The target is an HTH domain-containing protein from Fulvivirga.

Target sequence: MIIGRLLQLEDLIAEKSTGPLEELAEKMEMSIELTKAYIESLEELRDCKIDYSPEYSSFVFKTPC

Starting antibody Fv, numbered sequentially along each chain: VH: QVQLQESGPGLVKPSQTLSLTCSFSGFSLSGSGSEEGWIRQPSGKGLEWLAHIDWEDDKYYNPSLKSRLTISKDTSKNQVSLKITSVTAADTAVYFCAHDDGDGSGFDYWGQGTLVTVSS VL: DIQMTQSTSSLSASVGDRVTITCRASQSIYGILNWYQQKPGKAVKLLIYYARFLHSGVPSRFSGSGSGTDYTLTISSLQQEDFATYFCQQGLTTPFTFGQGTKLEIK

Every structure and binding outcome here is computed, and none is measured.

The first trial makes light-chain Y30D/Y50M/R52H, and computed binding goes down sharply. In the starting design, light-chain Y30 in CDR-L1 lies against target S41, E44 and L45, while Y50 in CDR-L2 covers target I2, L34, A37 and Y38 and hydrogen-bonds to S41. Light-chain R52 only grazes the target. The variant cannot be placed reliably, plausibly because two rings are stripped from a helical surface.

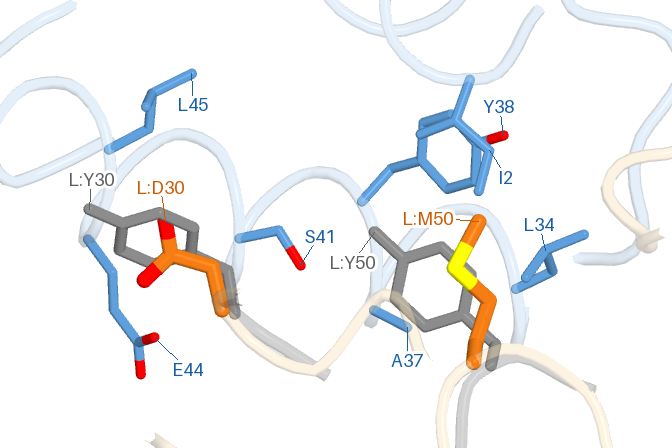
Light-chain Y30D/Y50M on the earlier pose, with old side chains gray, new ones orange, and target residues, including Y38, S41 and L45, blue. Throughout, dashed lines are the polar contacts of just the one model drawn; the text follows the consensus of the predictions, so the two can differ.

Heavy-chain E35V with light-chain Y30K/Y50V is computed to be strongly unfavorable. The same tyrosines go, along with the hydrogen bond from E35 in CDR-H1 to the backbone of target M1. No dependable pose emerges, and any of these losses could contribute.

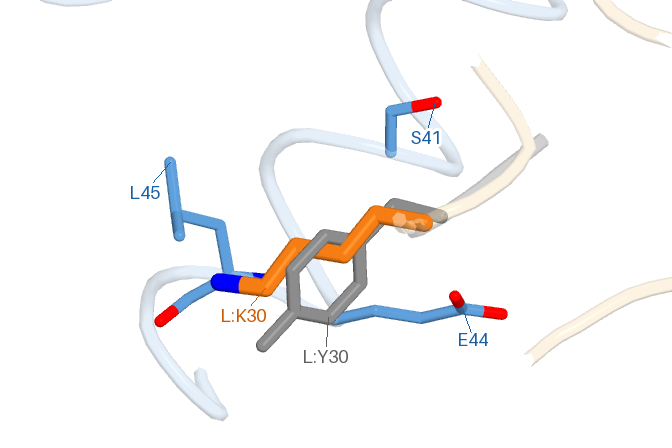
Light-chain Y30K on the earlier pose, beside target S41, E44 and L45.

Pairing heavy-chain D103W with light-chain Y30W greatly reduces predicted binding. D103 in CDR-H3 only brushes target R5, E29, M30 and L34, and tryptophan adds considerable bulk there. The light-chain edit keeps an aromatic ring, but the pose is uncertain and the two effects cannot be separated.

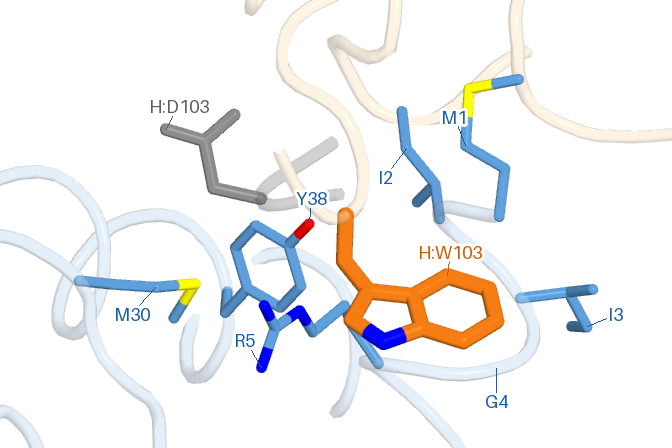
Heavy-chain D103W on the earlier pose, near target R5, M30 and Y38.

Heavy-chain D103W alone is also predicted to be very harmful. This edit is therefore enough to unsettle the pose, perhaps because the indole does not fit, and the previous trial says little about light-chain Y30W.

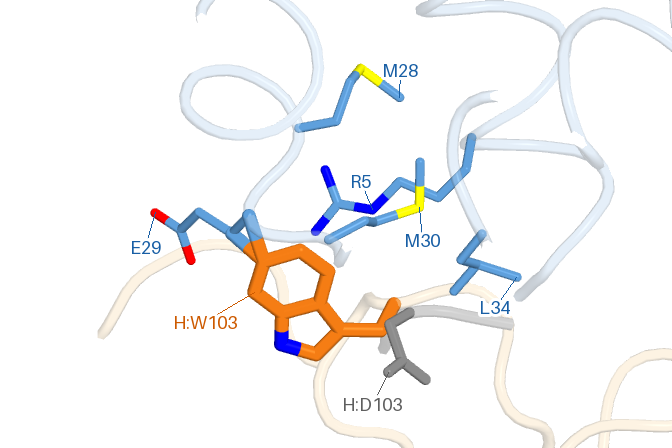
Heavy-chain D103W with target R5, E29, M30 and L34.

With heavy-chain G104L and light-chain Y49R/G91Y, computed binding goes down steeply. Both glycines, in CDR-H3 and CDR-L3, skim target I2, and light-chain framework residue Y49 rests on target L34. Crowding, or a charge beside that leucine, could explain why no convincing complex forms.

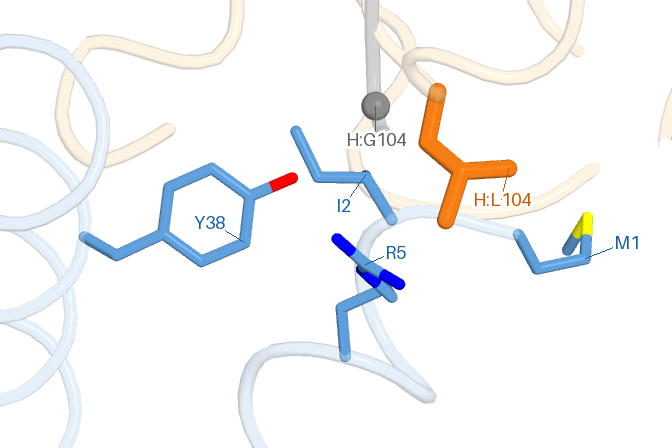
Heavy-chain G104L with target M1, I2, R5 and Y38.

The single edit light-chain I32Y is far inferior by the score. The isoleucine, in CDR-L1, makes a nonpolar contact with target I2. With tyrosine the placement becomes unreliable, suggesting too little room for a large ring.

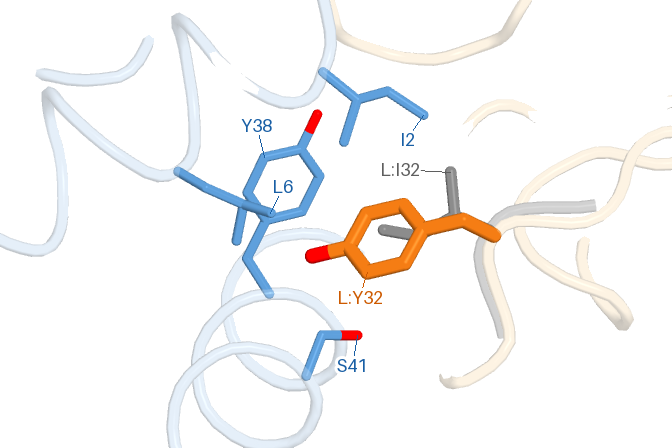
Light-chain I32Y on the earlier pose, near target I2, L6, Y38 and S41.

Next, heavy-chain G102Y with light-chain F53N/G91I is computed to be highly unfavorable. The backbone of heavy-chain G102 hydrogen-bonds to target R5, and light-chain F53 spreads over target E33, L34 and A37. Replacing the glycines may distort their loops, and asparagine offers less nonpolar surface, though there is no trustworthy pose to check either idea.

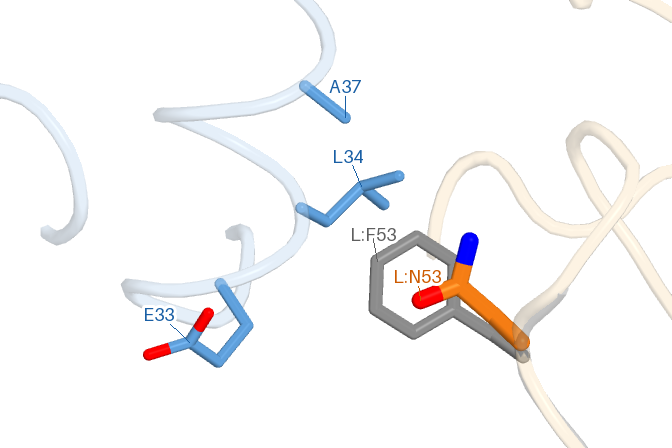
Light-chain F53N on the earlier pose, beside target E33, L34 and A37.

Predicted binding is much reduced by light-chain Y50E/F96I. The first edit swaps a ring for a carboxylate over a largely hydrophobic patch, and the second removes the CDR-L3 ring that meets target M1. Either could account for the unresolved pose. The starting design remains the incumbent.

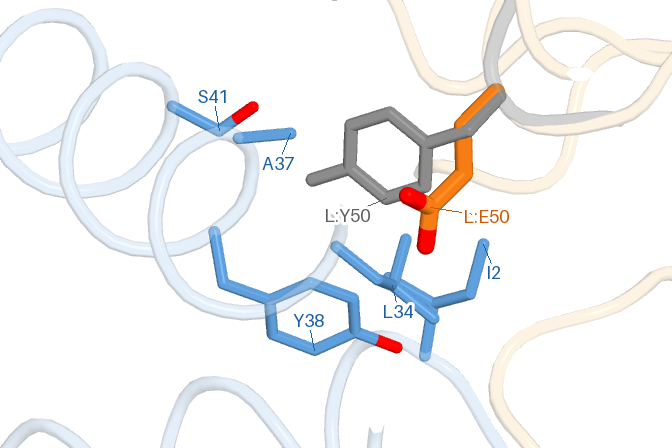
Light-chain Y50E on the earlier pose, with target I2, L34, A37, Y38 and S41.

With heavy-chain D103T, computed binding goes up sharply, and this becomes the incumbent. Where aspartate made only glancing contacts, threonine settles against target M30 and hydrogen-bonds through its backbone to target Y38. Target M1 also gains heavy-chain Y60 as a partner and loses heavy-chain F107. A small, neutral side chain seems to suit this spot, avoiding both tryptophan's bulk and a negative charge near target E29.

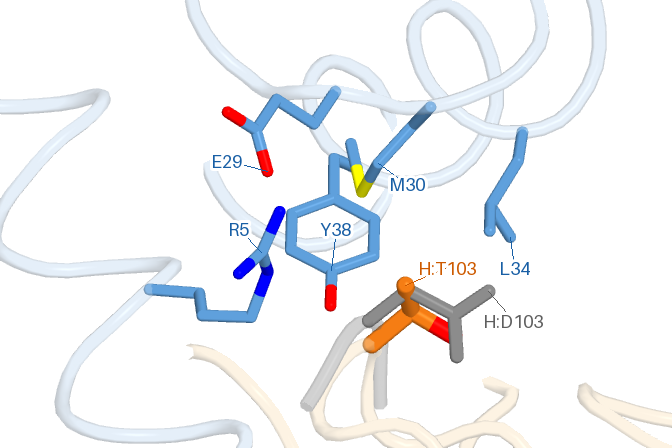
Heavy-chain D103T with target R5, E29, M30, L34 and Y38.

Against that incumbent, heavy-chain D101N with light-chain G91E is predicted to be harmful. Heavy-chain position 101 has no persistent target contact either way. Light-chain E91 meets target M1 and I2 and hydrogen-bonds to the I2 backbone, while heavy-chain D100 and F107 engage M1. However, heavy-chain Y60 leaves M1, and the incumbent's salt bridge from light-chain R52 to target E40 breaks. Those losses may outweigh the gains.

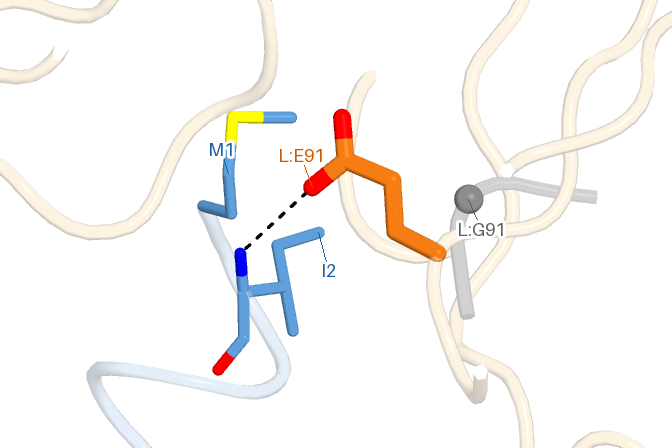
Light-chain G91E with target M1 and I2.

Heavy-chain S34T/T103D with light-chain G91Y is far inferior by the score. Light-chain Y91 leans on target I2, and heavy-chain position 34 stays out of the interface. Restoring aspartate gives up the hold on target M30 and Y38, the likeliest cause given what the opposite edit does alone.

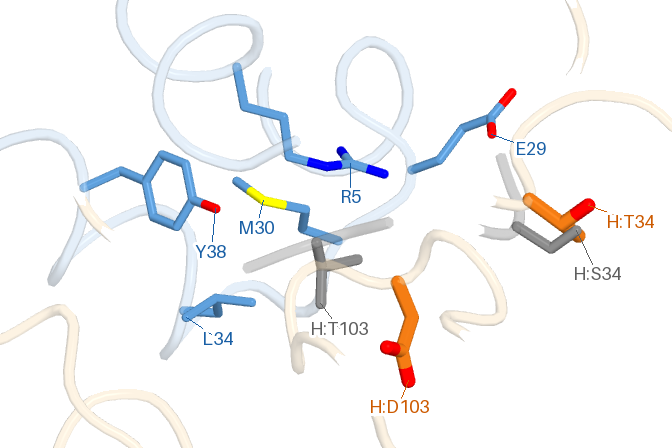
Heavy-chain S34T/T103D with target R5, E29, M30, L34 and Y38.

Light-chain G91F/L92W leaves predicted binding essentially unchanged, so the incumbent stays. The phenylalanine sits against target I2, and the tryptophan keeps leucine's contact with target I3 while reaching L6 and L45. CDR-L3 apparently has room for large rings, but the contacts do not explain why they bring no benefit.

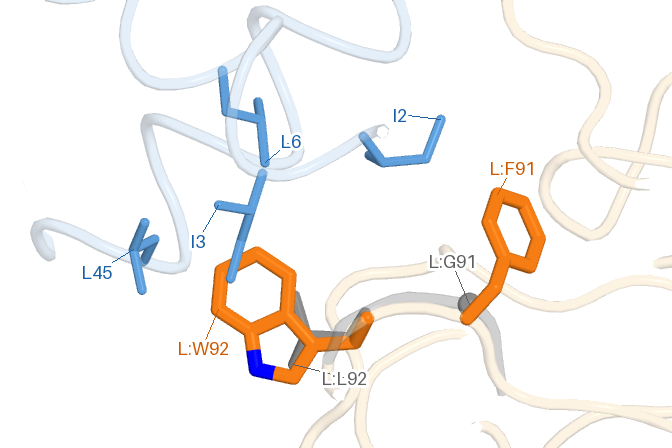
Light-chain G91F/L92W with target I2, I3, L6 and L45.

Heavy-chain G102E with light-chain Y30R is computed to be very unfavorable. The antibody adopts a different pose, in which heavy-chain E102 touches target L34 and the backbone bond to target R5 is gone. Light-chain R30 abandons the tyrosine's patch for a salt bridge with target E10 and a backbone hydrogen bond to target R46, whose like charge lies close. These appear to be poor substitutes for the original contacts.

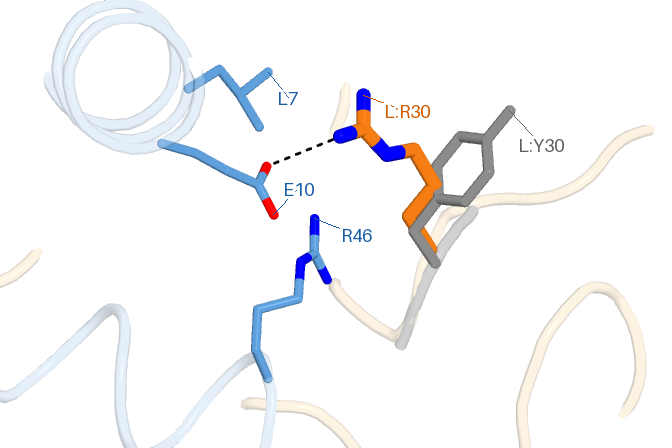
Light-chain Y30R, with the old binder laid onto the new pose, near target L7, E10 and R46.

Heavy-chain S32R/E36L with light-chain G91E improves predicted binding, and all three edits pass into the incumbent. In CDR-H1, where serine had no lasting contact, R32 forms a salt bridge with target E29 and a hydrogen bond to target Q8, despite sitting near the positive target R5. Heavy-chain T103 also gains contact with R5. Heavy-chain L36 stays clear of the target, and light-chain E91 only grazes target I2 this time. The arginine is a tempting explanation, but no variant isolates it.

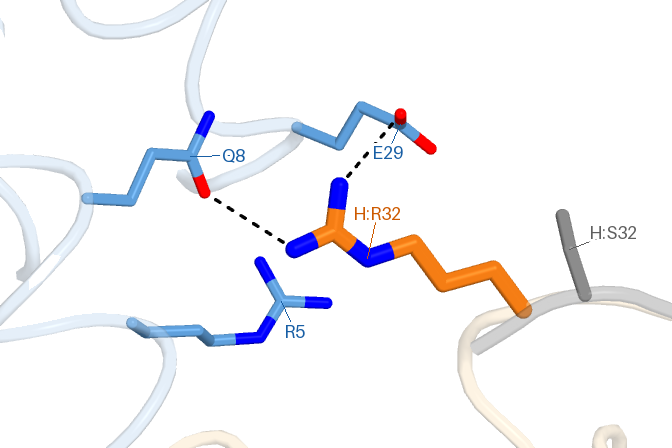
Heavy-chain S32R with target R5, Q8 and E29.

Heavy-chain G104I with light-chain I32A is predicted to be helpful, and both edits are kept. Light-chain A32 still contacts target I2, consistent with a tight site that disfavors tyrosine, while heavy-chain I104 merely brushes target L34. Elsewhere, heavy-chain R32 lies against target E29, heavy-chain G102 regains its bond to target R5, and light-chain Y49 returns to target L34. The hydrogen bonds from heavy-chain R32 to target Q8 and heavy-chain E35 to target M1 are lost, as is heavy-chain T103's contact with target R5. The benefit may come from this resettling and cannot be assigned to either edit.

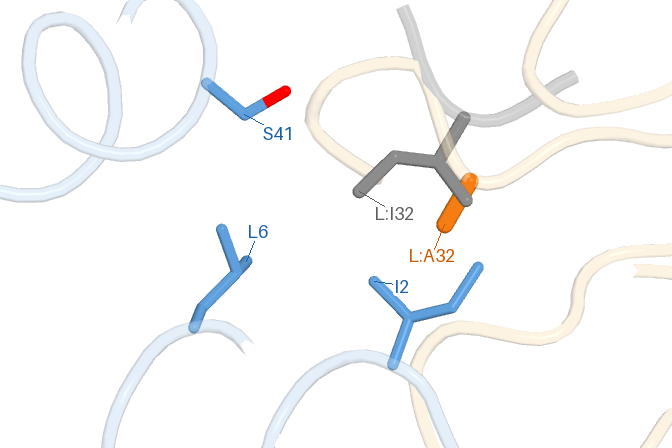
Light-chain I32A with target I2, L6 and S41.

This last incumbent is the best design overall, carrying heavy-chain S32R/E36L/D103T/G104I and light-chain I32A/G91E. Its predicted binding is greatly improved over the start, and its interface is modelled with confidence.

Final sequence: VH: QVQLQESGPGLVKPSQTLSLTCSFSGFSLSGRGSELGWIRQPSGKGLEWLAHIDWEDDKYYNPSLKSRLTISKDTSKNQVSLKITSVTAADTAVYFCAHDDGTISGFDYWGQGTLVTVSS VL: DIQMTQSTSSLSASVGDRVTITCRASQSIYGALNWYQQKPGKAVKLLIYYARFLHSGVPSRFSGSGSGTDYTLTISSLQQEDFATYFCQQELTTPFTFGQGTKLEIK

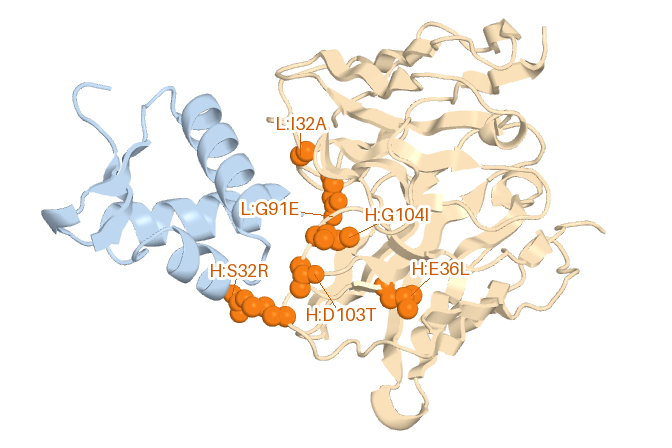
The final complex, with the target pale blue, the binder pale orange and side chains that differ from the start as orange spheres.

The predictions favor a binder that lays aromatic side chains along the target's helical surface from E33 to L45. Light-chain Y30, Y49, Y50 and F53 do this, with hydrogen bonds to target S41 and a neighboring salt bridge from light-chain R52 to target E40. Every variant replacing one of those rings has much lower computed binding, although none tests such an edit alone. The target's N-terminus calls for nonpolar packing and backbone hydrogen bonds: heavy-chain Y60 and light-chain F96 meet M1, a compact side chain at light-chain 32 meets I2, and the backbone of light-chain E91 and L92 pairs with that of I2 and I3.

In CDR-H3, the clearest preference is for a small, neutral threonine at 103, the only edit shown to improve predicted binding by itself, though it is not among the main contacts of the final model. More tentatively, the predictions favor glycine at heavy-chain 102, bonding to target R5, and arginine at heavy-chain 32, facing target E29. They argue against aspartate or tryptophan at heavy-chain 103 and tyrosine at light-chain 32, and they show no reward for adding large rings at light-chain 91 and 92 together.